Mutational analysis of an antibody Fv against a DUF465 protein

The site on this DUF465 domain-containing protein from Pannonibacter posed a problem of mixed chemistry. Its largely helical surface was crowded with arginine and lysine, interspersed with acidic and aliphatic side chains, so a binder had to accommodate opposite charges and nonpolar patches at close quarters.

Target sequence: MHQKLVALRVRHAILDAKIEREARRPHTDTIRLTALKKLRLRLKEQITQVEREFFRKEPRGNGMVRA

Starting Fv: VH: EVQLQQSGAELVKPGASVKLSCTASGFSVRDNEIHWVKQRPEQGLEWIGRIILQYDDIRYDPKFQGKATITADTSSNSAYLQVSSLTSEDTAVYYCARDDFVTLDFDYWGQGTSVTVSS VL: DIQMTQTTSSLSASLGDRVTISCRASQDIGKALNWYQQKPDGTVKLLIYYASNLHSGVPSRFSGSGSGTDYSLTISNLEQEDVATYFCQQTRRYPLTFGGGTKLEIK

This is the structural model for those sequences.
């Protein structure tokens, strides 16, 4: 739960760094860059889903409000 | 179990070329980044380049462009480093390492291959 | 290119000690930094990834910290098996670059 969220955020941050270093290439083939960006989007969606589940069930010092 | 097994030590003459191999177990070289690193006795570690076979994507440090050639082969599940026009500056231990496609770590390294260039 | 500097090239300590190895990047690398252990026989293993995350199977006496340009590796309760050379590496930009290494010895 909490550890799952931390792990997902670390993976997302690592992927951000990988995308950044690939994006500094001269304009060439972007197929790999697109695949990395799609993976980053999927990780963000997973993070959002876990955040919604975590804060809906167990508010943390009222730092998050959910319906 | 993830392993990278590298080819044996090489003693070669100046001007020749050498081709080093790095065979993967427990994962496919096609689905991972394979990186090559050079270590001279007094120079520390230098990144040579990497191949991502799935995308036919090869990147080199400019210092090694034209000196090093990285290839890989799915059928043998191996990556290769060829170093050409050998000089004494090429005497080093050469490592291969895996970088998981998603992460930015070299989580598993081969044992290293010693190359000695002698006149 | 991003230069990685480990100002201490060698370090001598006693068993049970706590040691800290420093690594500095020539520009902000956003925690895209790994630590590696190279044993005297040449074997290299990943210790820490993304500045502070312990790789699987690495003893908890190893820890990493830092951000921006300044990073460190801490080994608590030093053991004989920790005799090695320690390298930092930035993975923020190509070419990937390593620090010069810090050789740890037990006195």
């Amino acid at each position: 739960m909490h550890q799952k969220l931390v792990a997902l955020r670390v993976r997302h941050a690592i992927l951000d760094a990988k995308i950044e270093r690939e994006a500094r290439r001269p304009h060439t083939d972007t197929i790999r860059l697109t695949a990395l960006k799609k993976l980053r989007l999927r990780l963000k969606e997973q993070i959002t889903q876990v955040e919604r589940e975590f804060f809906r069930k167990e508010p943390r010092g009222n730092g998050m409000v959910r319906a | 179990e993830v392993q990278l097994q590298q080819s044996g030590a090489e003693l070669v003459k100046p001007g020749a070329s050498v081709k080093l191999s790095c065979t993967a177990s427990g994962f496919s070289v096609r689905d991972n980044e394979i990186h090559w690193v050079k270590q001279r006795p007094e120079q520390g570690l230098e990144w040579i380049g990497r191949i991502i076979l799935q995308y036919d994507d090869i990147r080199y440090d400019p210092k090694f462009q034209g000196k090093a050639t990285i290839t890989a082969d799915t059928s043998s599940n191996s990556a290769y480093l060829q170093v050409s026009s050998l000089t004494s500056e090429d005497t080093a231990v050469y490592y291969c390492a895996r970088d998981d496609f998603v992460t930015l770590d070299f989580d598993y390294w081969g044992q290293g291959t010693s190359v000695t260039v002698s006149s | 290119d991003i230069q990685m500097t480990q100002t201490t090239s060698s370090l001598s300590a006693s068993l049970g000690d706590r040691v800290t190895i420093s690594c500095r990047a020539s520009q902000d690398i956003g925690k895209a930094l790994n630590w590696y252990q190279q044993k005297p026989d040449g074997t290299v293993k990943l210790l820490i990834y993304y500045a502070s995350n312990l790789h699987s199977g690495v003893p908890s006496r190893f820890s990493g910290s830092g951000s921006g340009t300044d990073y460190s590796l801490t080994i608590s309760n030093l053991e004989q098996e920790d005799v090695a050379t320690y390298f930092c590496q930035q993975t923020r930009r190509y070419p990937l670059t390593f620090g010069g290494g810090t050789k740890l010895e037990i006195k």

Nothing was measured: the structures were computed, and every statement about binding was inferred from them. Numbering is sequential along each chain rather than by an antibody scheme. Binder residues are labelled heavy or light, and all others belong to the target. Each round was built on and compared with the incumbent, the best design up to that point.

1. Heavy I52D, in CDR-H2, increased predicted affinity and became the incumbent. The isoleucine had only packed against target Arg32, whereas the aspartate kept that packing and added a salt bridge, the likely source of the gain. Elsewhere, heavy Asp105 paired with Arg21, heavy Thr103 lost its backbone hydrogen bond to Lys18, and heavy Leu104 left Ile14 and Lys18.

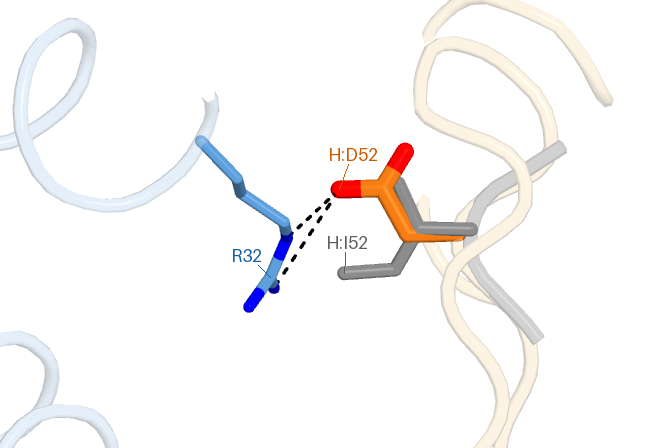
Heavy I52D beside target Arg32, with the old side chain gray, the new one orange and target residues blue. These views use one predicted model apiece and draw its polar contacts as dashes; only those that persist from model to model count as bonds in the text.

2. Heavy D52V with light R93G was expected to give a weaker binder and was discarded. Valine still packed on target Arg32 but could not form the salt bridge. In CDR-L3, glycine gave up the arginine's packing on Arg24 and only grazed Arg21. Either loss could have contributed.

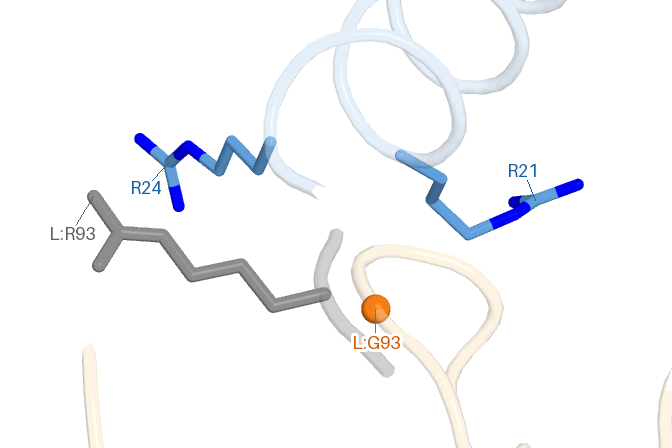
Light R93G with target Arg21 and Arg24.

3. Heavy T103N, in CDR-H3, was predicted to be very harmful and was rejected. Threonine and asparagine alike made only glancing contact with target Arg11 and Ile14, so the contacts did not explain the result.

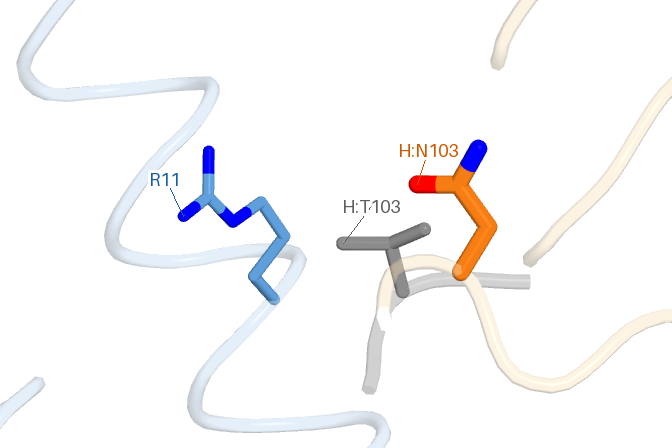
Heavy T103N with target Arg11.

4. Light R93Y and Y94R together decreased predicted affinity, and the incumbent stood. Light Tyr93 lacked the packing on target Arg24. Light Tyr94 had rested on Arg21 and Glu22 and hydrogen bonded to the latter, while its replacement formed a salt bridge with Glu22 and a hydrogen bond to the Arg21 backbone. Heavy Asp57 also lost its bridge to Arg25. The new polar contacts apparently did not make up for these losses.

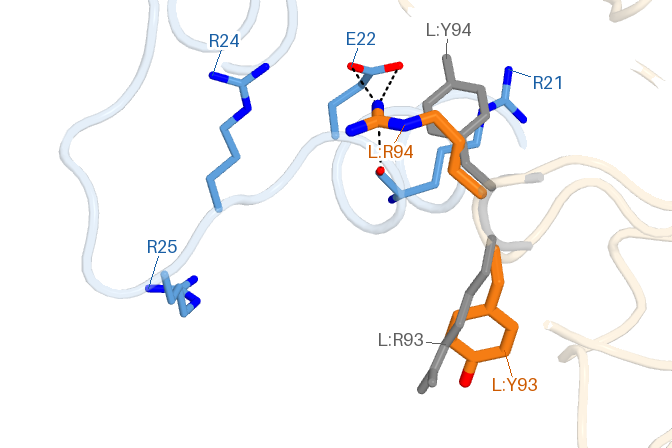
Light Y94R and R93Y with target Arg21, Glu22, Arg24 and Arg25.

5. The predicted effect of heavy R50K with light R92W was strongly negative, and neither was kept. Heavy Arg50, in CDR-H2, had formed a salt bridge with target Glu22, and light Arg92, in CDR-L3, with Glu20. Lysine retained the charge with a shorter reach, while tryptophan removed it. The complex could not be modelled reliably, leaving the new contacts and each mutation's share unknown.

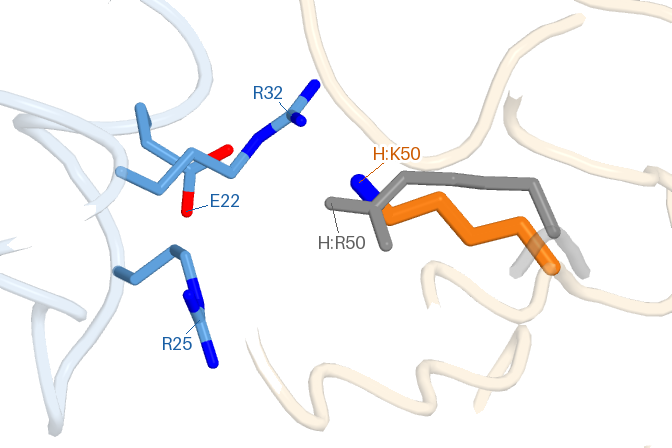
Heavy R50K with target Glu22, Arg25 and Arg32.

6. Light R93G alone lowered predicted affinity and was dropped. Glycine removed the charge repulsion with target Arg24, but also the packing against it. That packing may have outweighed the repulsion, although glycine could also have loosened the loop. The decline in round 2 therefore could not be assigned specifically to heavy D52V.

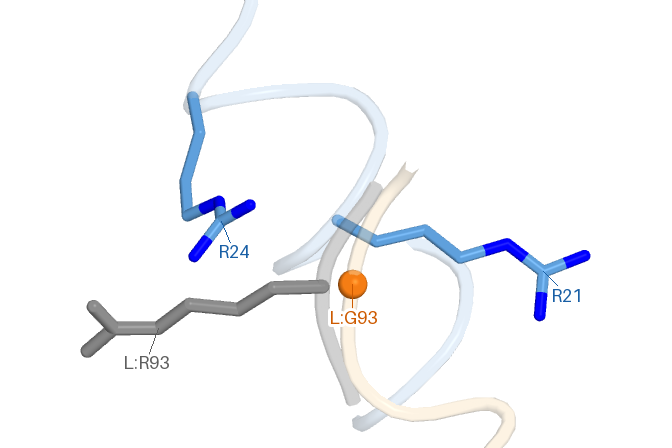
Light R93G, as a single mutation, with target Arg21 and Arg24.

7. Heavy D99S was expected to produce a far weaker binder and was not retained. This CDR-H3 aspartate had formed salt bridges with target Lys18 and Arg21, which neutral serine could not do. No reliable binding geometry emerged, suggesting that an acid here helped anchor the interface.

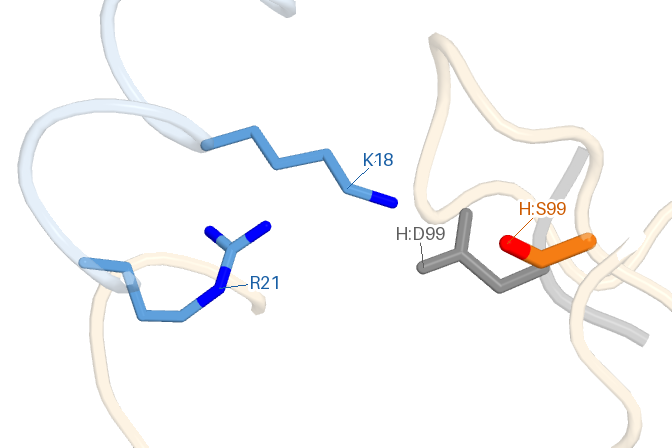
Heavy D99S with target Lys18 and Arg21.

8. Heavy F101T, also in CDR-H3, was predicted to be harmless but offered no gain, so the incumbent remained. The phenylalanine had packed against target Leu36, whereas threonine made no consistent contact. This hydrophobic contact appeared dispensable.

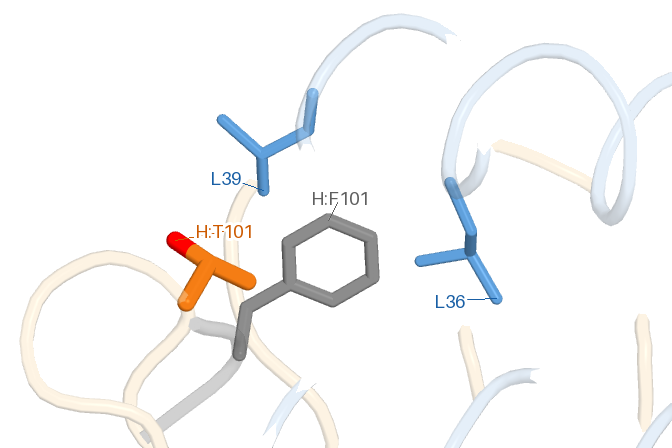
Heavy F101T with target Leu36 and Leu39.

9. With heavy D57W, in CDR-H2, predicted affinity fell sharply, and the mutation was discarded. The aspartate had formed salt bridges with target Arg25 and Arg32, despite lying near acidic Glu22 and Asp29. Tryptophan offered only packing on Asp29 and Arg32, and light Tyr94 stopped packing on Glu22. Charge pairing seemed more valuable here than added surface.

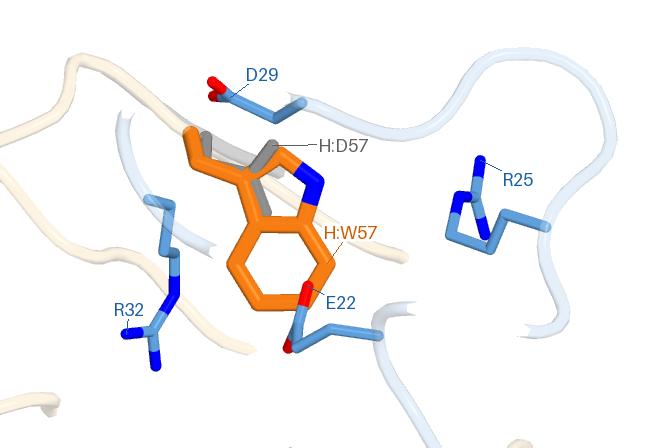
Heavy D57W with target Glu22, Arg25, Asp29 and Arg32.

10. Heavy D99E was predicted to be helpful and was carried forward. The longer acid kept the salt bridge to target Lys18 but not that to Arg21. Around it, heavy Val102 moved from Leu39 to Arg11 and heavy Leu104 gained packing on Ile14 and Leu15, while heavy Phe101 left Leu36 and heavy Asp105 lost Arg21. The extra methylene plausibly let CDR-H3 sit better against the helix while retaining the charge that serine had lacked.

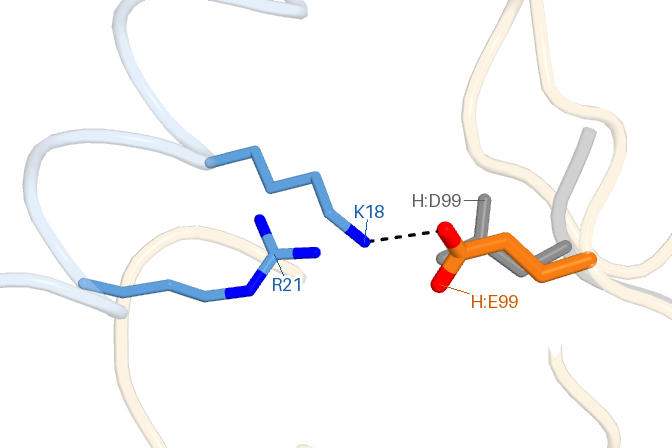
Heavy D99E with target Lys18 and Arg21.

11. Heavy R50M combined with heavy Y55F had a large negative predicted effect, leaving the incumbent in place. Methionine lost the salt bridge to target Glu22 and merely brushed Arg32. Phenylalanine, also in CDR-H2, preserved the tyrosine's packing on Ile31 and Arg32. The lost bridge was the likelier cause, though neither mutation was tested alone.

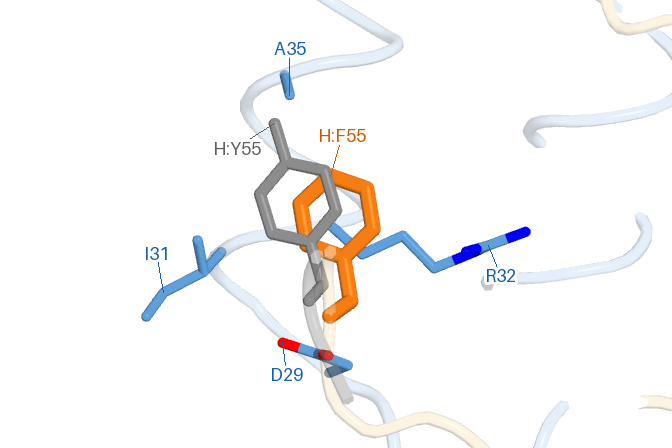
Heavy Y55F with target Asp29, Ile31, Arg32 and Ala35.

12. A much weaker binder was expected from heavy Y55L with heavy D57N, and the pair was rejected. Leucine packed on target Arg32 but no longer on Ile31. Asparagine exchanged the salt bridge with Arg32 for a hydrogen bond to Asp29, and heavy Arg59 shifted from Arg25 to His27. The result agreed with a need for the acid, as in round 9, but the smaller leucine may also have mattered.

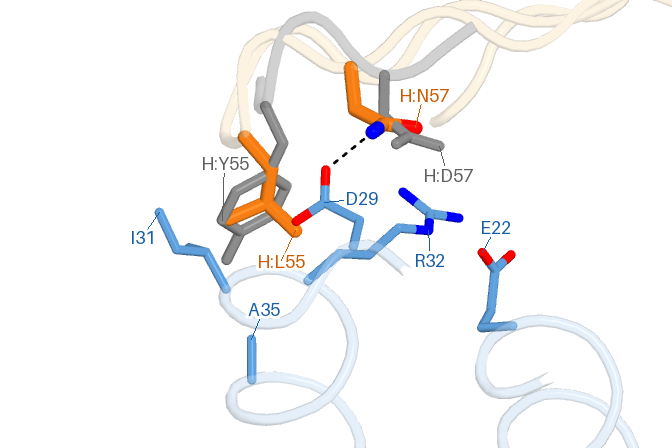
Heavy D57N and Y55L with target Glu22, Asp29, Ile31, Arg32 and Ala35.

13. Heavy R59W with light L96T had a positive predicted effect, and both entered the incumbent. Heavy Arg59, in CDR-H2, had packed on target Arg25 at the cost of like-charge repulsion. Tryptophan removed that conflict and extended the packing to Pro26, as suits a broad aromatic ring. In CDR-L3, threonine gave up the leucine's contact with Arg21. The tryptophan offered the readier explanation, but its contribution was not isolated.

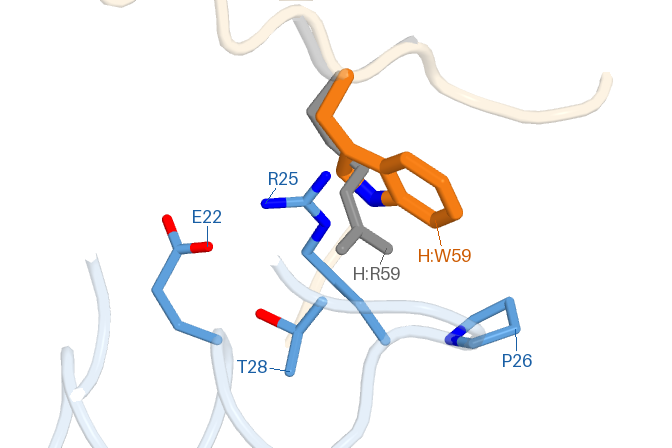
Heavy R59W with target Glu22, Arg25, Pro26 and Thr28.

14. Light R92K left predicted affinity essentially unchanged and was not adopted. Lysine reproduced the arginine's salt bridge with target Glu20, suggesting that either cation served.

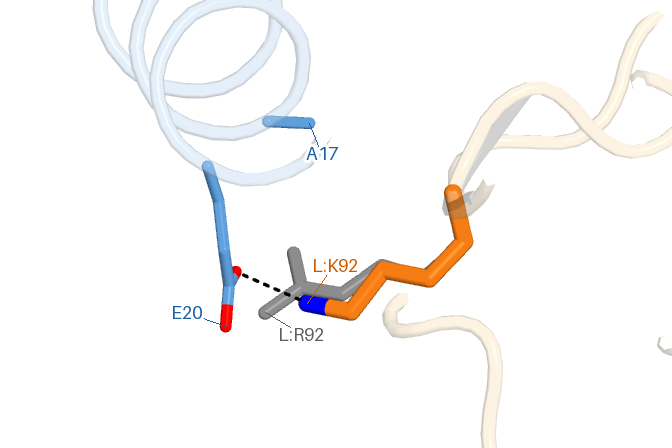
Light R92K with target Ala17 and Glu20.

15. Light A32N with light R93Y was predicted to be neutral, and the incumbent was kept. In CDR-L1, asparagine lightly touched target Ala13, Ile14 and Ala17, where alanine had made no consistent contact. Unlike in round 4, light Tyr93 preserved the packing on Arg24. This fitted the idea that the packing mattered more than the charge, although the mutations could have offset each other.

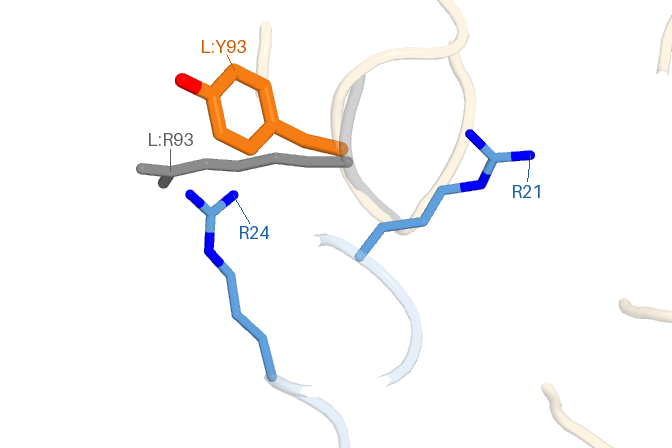
Light R93Y with target Arg21 and Arg24.

The best design carried heavy I52D, R59W and D99E and light L96T. It was expected to be a far stronger binder than the starting Fv, and its interface was modelled with confidence.

Final Fv: VH: EVQLQQSGAELVKPGASVKLSCTASGFSVRDNEIHWVKQRPEQGLEWIGRIDLQYDDIWYDPKFQGKATITADTSSNSAYLQVSSLTSEDTAVYYCAREDFVTLDFDYWGQGTSVTVSS VL: DIQMTQTTSSLSASLGDRVTISCRASQDIGKALNWYQQKPDGTVKLLIYYASNLHSGVPSRFSGSGSGTDYSLTISNLEQEDVATYFCQQTRRYPTTFGGGTKLEIK

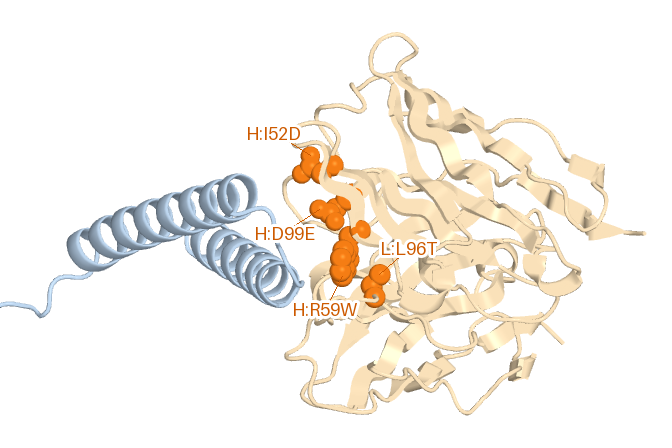
The final complex, with the target pale blue, the binder pale orange and side chains that differ from the start as orange spheres.

Overall, the predictions favored acids facing the target's basic residues: heavy Asp52 at Arg32, heavy Asp57 at Arg25 and Arg32, and glutamate over aspartate at heavy 99, against Lys18. The untested heavy Glu33 also paired with Lys18 and Arg32. The target's acids were met by heavy Arg50 at Glu22 and by arginine or lysine at light 92, at Glu20.

The favored design surrounded these pairs with packing: heavy Trp59 on Arg25 and Pro26, heavy Tyr55 on Arg32, light Tyr94 around Arg21 and Glu22, and a large side chain at light 93 on Arg24. Heavy Leu104 and light Tyr49 and Tyr50 covered the nonpolar patch around Ile14. The predictions argued against removing the charge at heavy 57 or 99, glycine at light 93 and asparagine at heavy 103. Replacing heavy Arg50, heavy Tyr55 or light Tyr94 was also disfavored, though only in paired mutations.